# Designing a minibinder for a UspA domain-containing protein

The target was a UspA domain-containing protein from Alphaproteobacteria.

Target sequence: MVIAENKRKLLVIVDDTPECRKSLRFACRRASRTQGTVLMLKVIYPADFQHWLAVEERMRQEAKDDATDLLSRLCHEIKDQWGIETESLIVEGKTDKVVMDLIDKNLDIKILVLGSASGADGPGPLVSQLVGRSSGIRIPVTVVPGDLTDDQIDELS

Starting binder sequence: NSLKIYFDGIITEVTPLPNGKFDYLFEWNGKYYEYIAKTYKEAFLEFAKDRGIELSDETYEFLDEFQ

Predicted complex (target, then binder):
Amino acid sequence: MVIAENKRKLLVIVDDTPECRKSLRFACRRASRTQGTVLMLKVIYPADFQHWLAVEERMRQEAKDDATDLLSRLCHEIKDQWGIETESLIVEGKTDKVVMDLIDKNLDIKILVLGSASGADGPGPLVSQLVGRSSGIRIPVTVVPGDLTDDQIDELS
Amino acid sequence: NSLKIYFDGIITEVTPLPNGKFDYLFEWNGKYYEYIAKTYKEAFLEFAKDRGIELSDETYEFLDEFQ
């Protein structure tokens, strides 16, 4: 049994971008070295359906199916590459609120890992929302640049 | 293209050095403080000591995650 309910968790917000692969690599290497786990969070935005006056159940289900497929692929790849188990969670909502609520309710989440786009200037909108003067996020937020090589990530994790 | 850590109102830029150490550049209250250390924990503790910052037990717990 490799699942431990008390293990320290690194929270990663996932999508289907190359930048996400870099942040996942950082998190997985850190978790492997510290005997922690990775919690992968996929957030489905209500704004992804903004052309509808009300969200169609079929479109919501398709978004959930796509998120499930993404998380399954990532889970398989992580197990193959680093031999660690991951947890997956799909949540509808605004990302900053979803993340803050999850952290508040799960004290085992110790680090939030985010990626940033290559050539990005300054922190992204999500980082600004989470570490802004009124938010008070209580755990460290690590931002992994998307243009780091795998060797550079390995050196830092 | 540096890794950045946002924690406790402090922004830290992390740069690897050739000898297995890291250059930690802390930004706090609009000022910058540079430390060379093997780990984030070492650098952060020295920064806090130099600035007279008292750390909570919760902060010490989180620093162990960044070794």

All structures and binding outcomes below were computed, and none was measured.

## Round 1: Tyr6Thr

Compared with the starting design, the first template, Tyr6Thr was computed to be strongly negative for binding. In the binder's first strand, Tyr6 had rested against target Val127, Val131 and Val143. Threonine kept the backbone hydrogen bond to target Val141 but packed only against Val131, probably leaving this hydrophobic patch poorly covered. Salt bridges to target Arg138 and Lys110 also disappeared, while binder Asn1 gained a hydrogen bond to target Asp147.

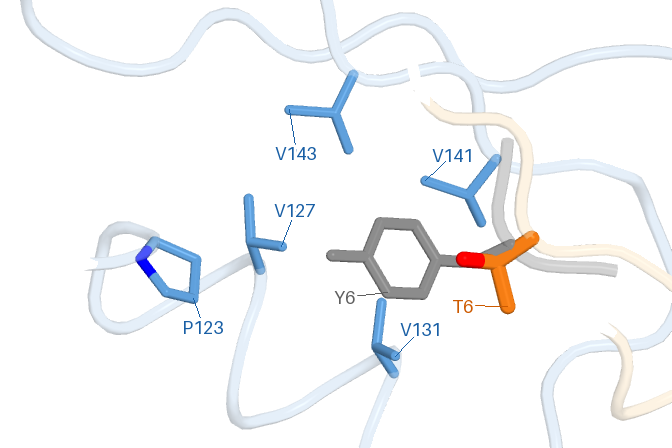
Tyr6Thr, with the old side chain in gray, the new one in orange, and target residues including Val127, Val131 and Val143 in blue. These views use one predicted model apiece and draw its polar contacts as dashes; the description keeps to bonds found in a majority of the models.

## Round 2: Phe22Asn

The Phe22Asn variant was predicted to bind more strongly than the template, and it became the new template. Phe22, in the binder's third strand, had leaned on target Glu155 and Leu156, whereas asparagine only grazed Leu156. The salt bridge from binder Glu61 to target Lys110 was also lost, so the contacts did not explain the gain.

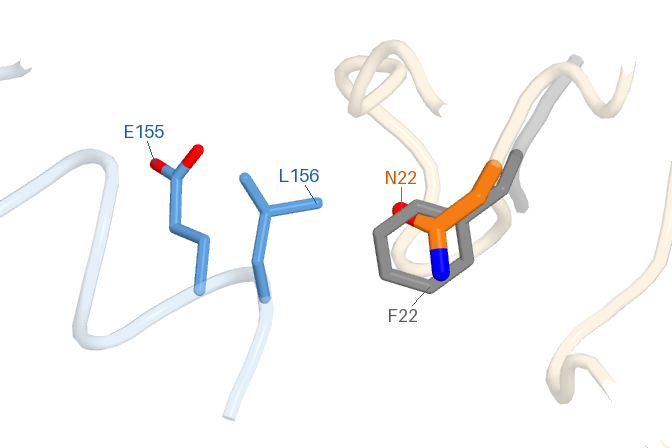
Phe22Asn beside target Glu155 and Leu156.

## Round 3: Ser2Tyr

The Ser2Tyr replacement seemed to hurt predicted binding. From the binder's opening loop, serine had brushed target Val143 and Pro145, and tyrosine brushed only Pro145. Although binder Leu3 gained contact with target Val144, the large ring apparently found nowhere to bury itself.

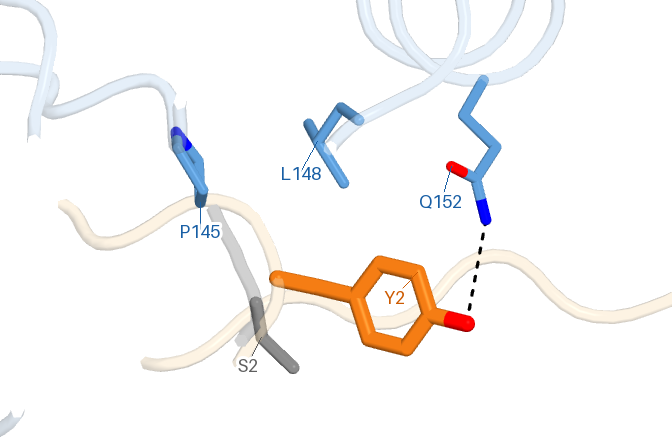
Ser2Tyr with target Pro145, Leu148 and Gln152.

## Round 4: Phe7Trp

With Phe7Trp, the binder was expected to hold the target less avidly than the template did. Phe7, in the binder's first strand, had sat against target Pro140, and tryptophan reached Arg138 and Ile139 as well. However, binder Phe62 lost target Lys110 and Ile139, and binder Tyr6 lost target Pro123, suggesting that the larger ring displaced its neighbors.

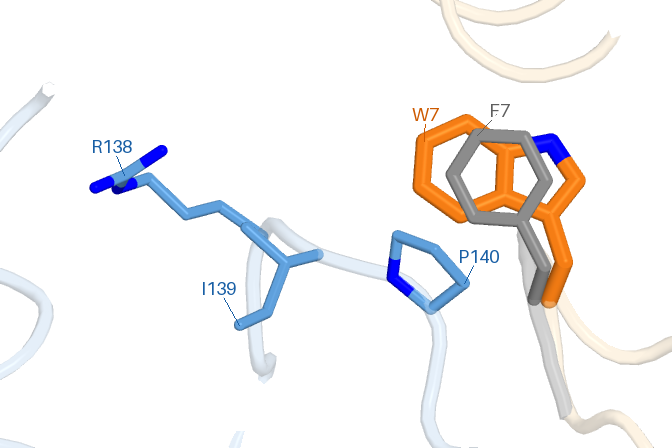
Phe7Trp next to target Arg138, Ile139 and Pro140.

## Round 5: Asn1Leu

Asn1Leu came out weaker than the template in predicted binding. The binder's first residue traded contact with target Pro145 for contact with target Asp147, whose charged side chain was probably a poor partner for leucine.

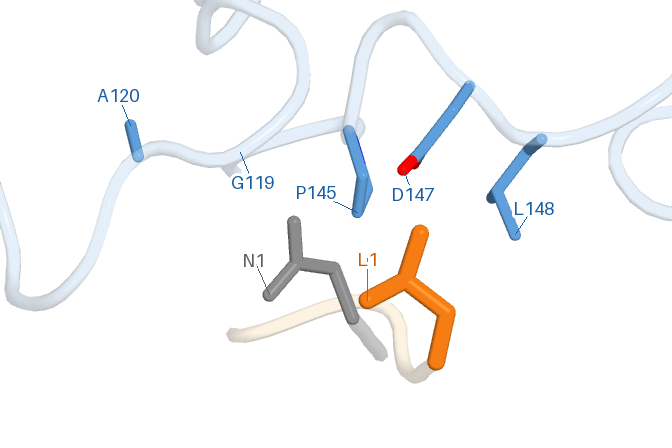
Asn1Leu among target residues including Gly119, Pro145 and Asp147.

## Round 6: Pro16Lys

Pro16Lys appeared to leave modelled affinity far lower than the template's. Pro16, in the binder's second strand, had lain against target Leu156, while lysine met Glu155 without forming a salt bridge. Binder Glu65 also lost its packing with target Ile111 and its backbone hydrogen bond to target Arg30. A compact, nonpolar ring presumably suited this spot better than a long, charged chain.

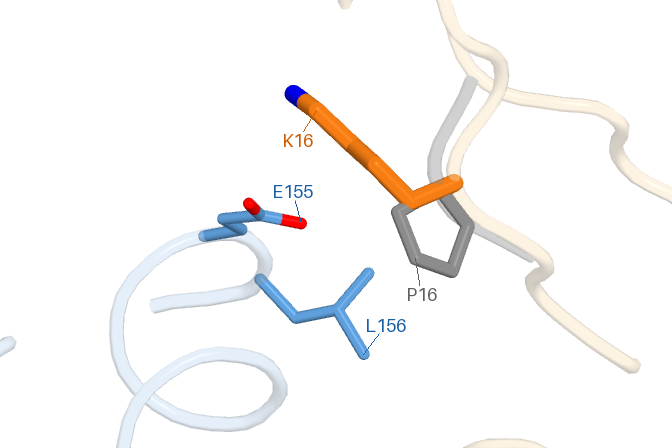
Pro16Lys near target Glu155 and Leu156.

## Round 7: Phe7Asp and Phe62Leu

Together, Phe7Asp and Phe62Leu were computed to be strongly negative for binding relative to the template. Both binder rings had contacted target Pro140, and Phe62, in the second helix, had also covered target Lys110 and Ile139. The variant could not be placed reliably on the target, so its contacts were unknown. A charge beside this nonpolar patch was a plausible cause, but the round did not separate the replacements.

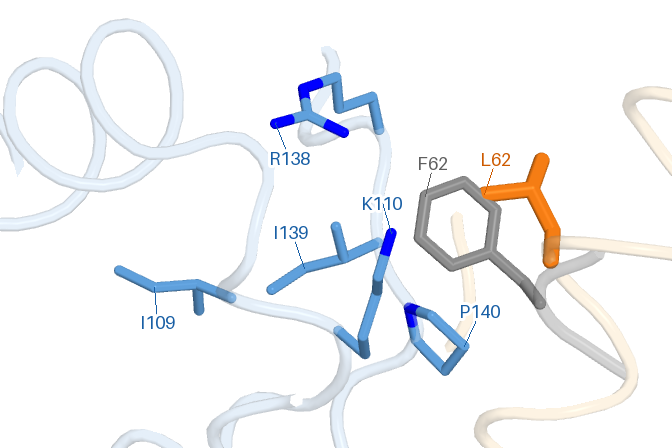
Phe62Leu, with the variant overlaid on the template's pose, near target Lys110, Ile139 and Pro140.

## Round 8: Pro16Glu

The Pro16Glu variant was predicted to show weaker binding than the template. Glutamate gave up proline's contact with target Leu156 and lay against target Glu155, bringing like charges together. Binder Val14 lost Leu156 too. Since either charge fared poorly at position 16, lost nonpolar packing was a likelier shared cause than repulsion.

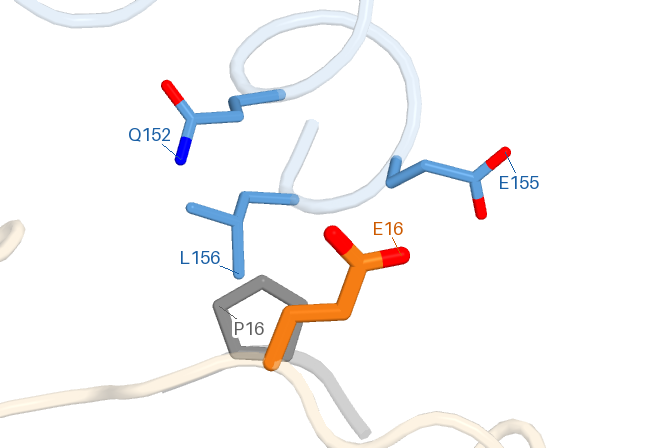
Pro16Glu with target Gln152, Glu155 and Leu156.

## Round 9: Phe7Lys

The Phe7Lys change seemed to hurt computed binding severely. Lysine retained contact with target Pro140, added Ile139 and hydrogen-bonded to the backbone of Arg138. As in round 4, though, binder Phe62 lost target Lys110 and Ile139, and binder Tyr6 lost target Pro123. The new bond apparently could not make up for the missing ring and the packing around it.

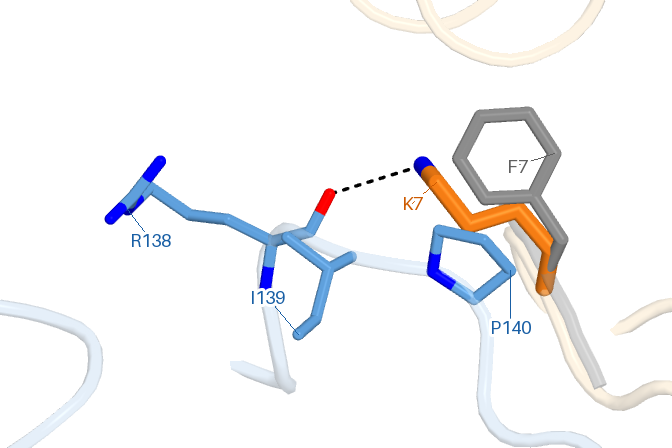
Phe7Lys beside target Arg138, Ile139 and Pro140.

## Round 10: Ile5Leu

With Ile5Leu, the binder was modelled as binding far less avidly than the template. Ile5, in the binder's first strand, had only skimmed target Pro140, Val141 and Thr142. Leucine settled against Thr142, but binder Phe62 lost target Lys110 and binder Glu65 lost target Ile111. Isoleucine's beta-branched shape favors strands and may have helped hold this one in position relative to the second helix.

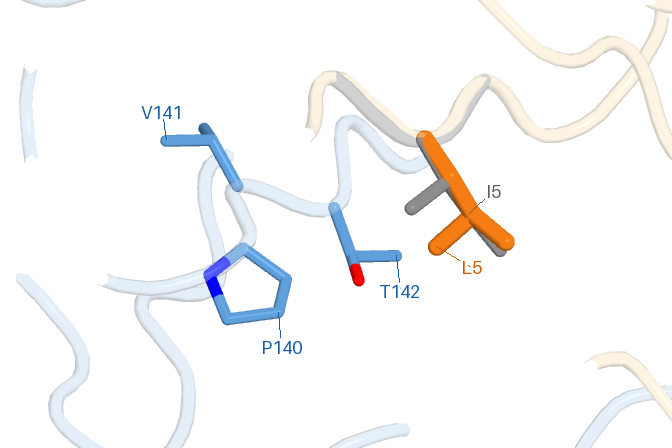
Ile5Leu alongside target Pro140, Val141 and Thr142.

## Round 11: Phe62Leu and Gln67Val

Phe62Leu with Gln67Val came out stronger than the template in predicted binding, and both were carried forward. Binder Leu62 met target Lys110, Ile139 and Pro140 as phenylalanine had, while the binder's terminal valine, like glutamine, scarcely reached target Arg33. The contacts did not explain the gain, and neither replacement could be credited alone. The result did point to Phe7Asp as the likelier problem in round 7.

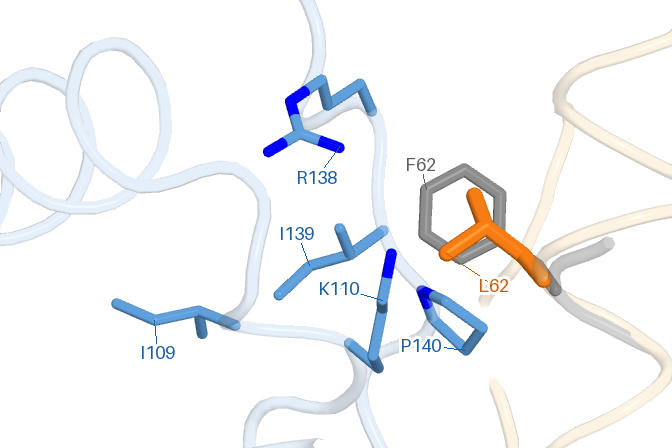
Phe62Leu with target residues including Lys110, Ile139 and Pro140.

## Round 12: Phe7Trp

On the updated template, Phe7Trp appeared to leave predicted affinity much lower. Either ring contacted target Ile139 and Pro140, but binder Glu58 lost its salt bridge to target Arg138 and binder Phe66 lost target Ile111. New contacts elsewhere, with target Phe26, Arg30 and Val144, did not compensate. Extra bulk again seemed to disturb the surrounding interface.

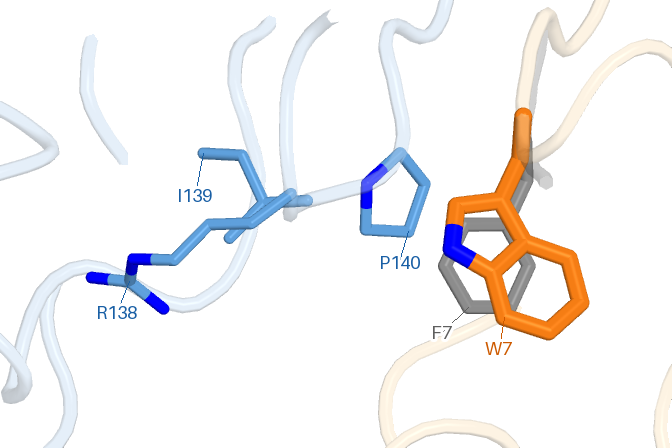
Phe7Trp near target Arg138, Ile139 and Pro140.

## Round 13: Glu61Asp

Glu61Asp was computed to be about flat for binding, and the template was kept. In this template, Glu61 in the binder's second helix formed a salt bridge with target Lys110, whereas the shorter aspartate made no lasting target contact. The bridge therefore seemed to contribute little, as is common for exposed charge pairs.

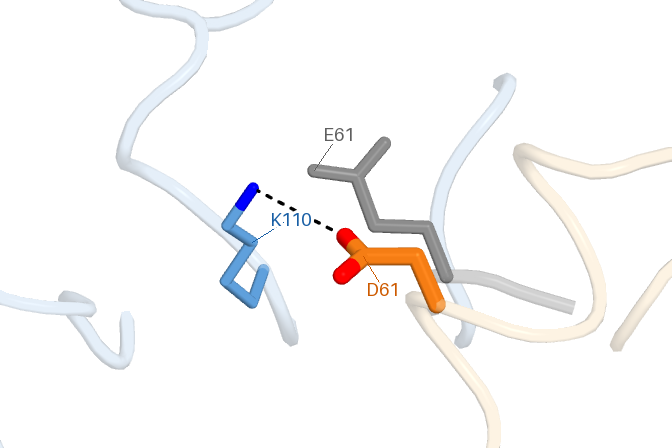
Glu61Asp and target Lys110.

## Round 14: Ile5Lys

The Ile5Lys variant was predicted to bind far more weakly than the template. Isoleucine had lightly touched target Pro140, Val141 and Thr142, but with lysine no dependable bound arrangement emerged. Taken with round 10, this suggested that binder Ile5 had a structural role that a flexible, charged residue could not fill.

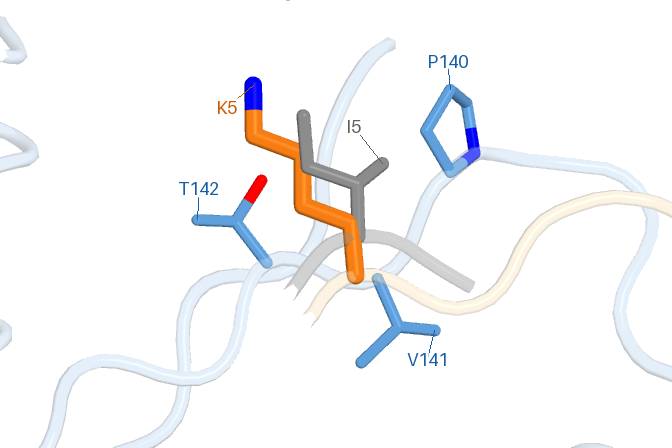
Ile5Lys, with the variant overlaid on the template's pose, beside target Pro140, Val141 and Thr142.

## Round 15: Glu65Met

The Glu65Met replacement seemed to help predicted binding and was adopted into the template. Glu65, in the binder's second helix, had contacted target Arg8, Lys110 and Ile111, forming a salt bridge with Arg8. Methionine gave up the bridge, kept the packing and extended it to target Leu10 and Thr34. Binder Met65 and Val67 also made backbone hydrogen bonds to target Arg30. A flexible, nonpolar chain probably filled this partly hydrophobic site better than a carboxylate.

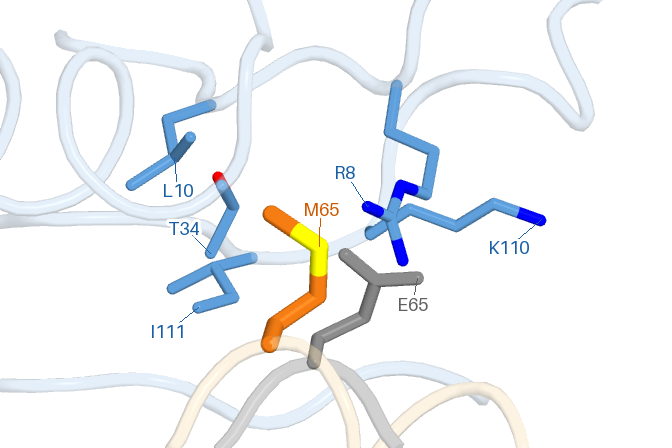
Glu65Met among target Arg8, Leu10, Thr34, Lys110 and Ile111.

## Round 16: Leu3Tyr

With Leu3Tyr, the binder was expected to bind much less avidly than the template. Both side chains, in the binder's first strand, met target Phe26, Thr142 and Leu156. However, binder Asn1 lost target Pro145, binder Val14 lost target Leu156, and binder Val67 lost its hydrogen bond to target Arg30. Tyrosine may have been too large to fit without shifting its surroundings.

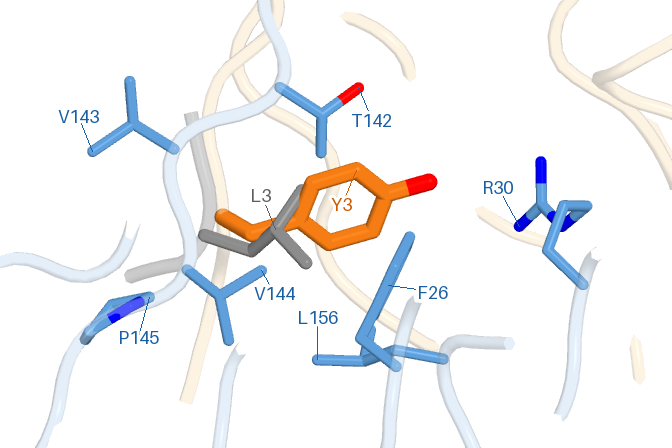
Leu3Tyr with target residues including Phe26, Arg30, Thr142 and Leu156.

## The final design

The best design came from round 15 and carried Phe22Asn, Phe62Leu, Glu65Met and Gln67Val. It was predicted to bind far better than the starting design, with a confidently modelled interface.

Final binder sequence: NSLKIYFDGIITEVTPLPNGKNDYLFEWNGKYYEYIAKTYKEAFLEFAKDRGIELSDETYELLDMFV

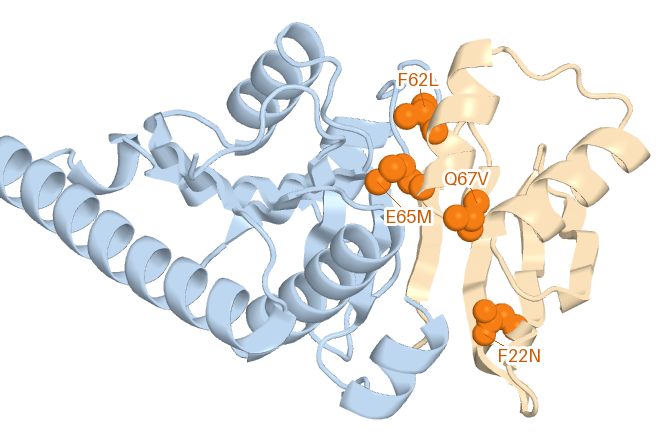
The final complex, with the target in pale blue, the binder in pale orange and side chains that differ from the start as orange spheres.

## What this target wants from a binder

The predictions favored a binder strand paired with the target's, through backbone hydrogen bonds from binder Lys4 and Tyr6 to target Val143 and Val141. Along it, they preferred a medium-sized leucine at position 3, a beta-branched isoleucine at 5, a tyrosine ring at 6 over the target's valines, and phenylalanine at 7 against target Ile139 and Pro140. Nearby, the binder's compact Val14 and Pro16 covered target Leu156.

In the binder's second helix, the predictions favored nonpolar packing from methionine at 65 and leucine at 62, the latter improving the design only as tested together with Val67. Salt bridges from binder positions 61 and 65 appeared dispensable, and asparagine outdid phenylalanine at 22 for unclear reasons.

The predictions argued against charges at binder positions 5, 7 and 16, larger aromatics at 2, 3 and 7, threonine at 6, and leucine at 1 or 5. Several of these added a local contact while costing others elsewhere, so the favored side chains were generally those that fitted without disturbing the packing around them.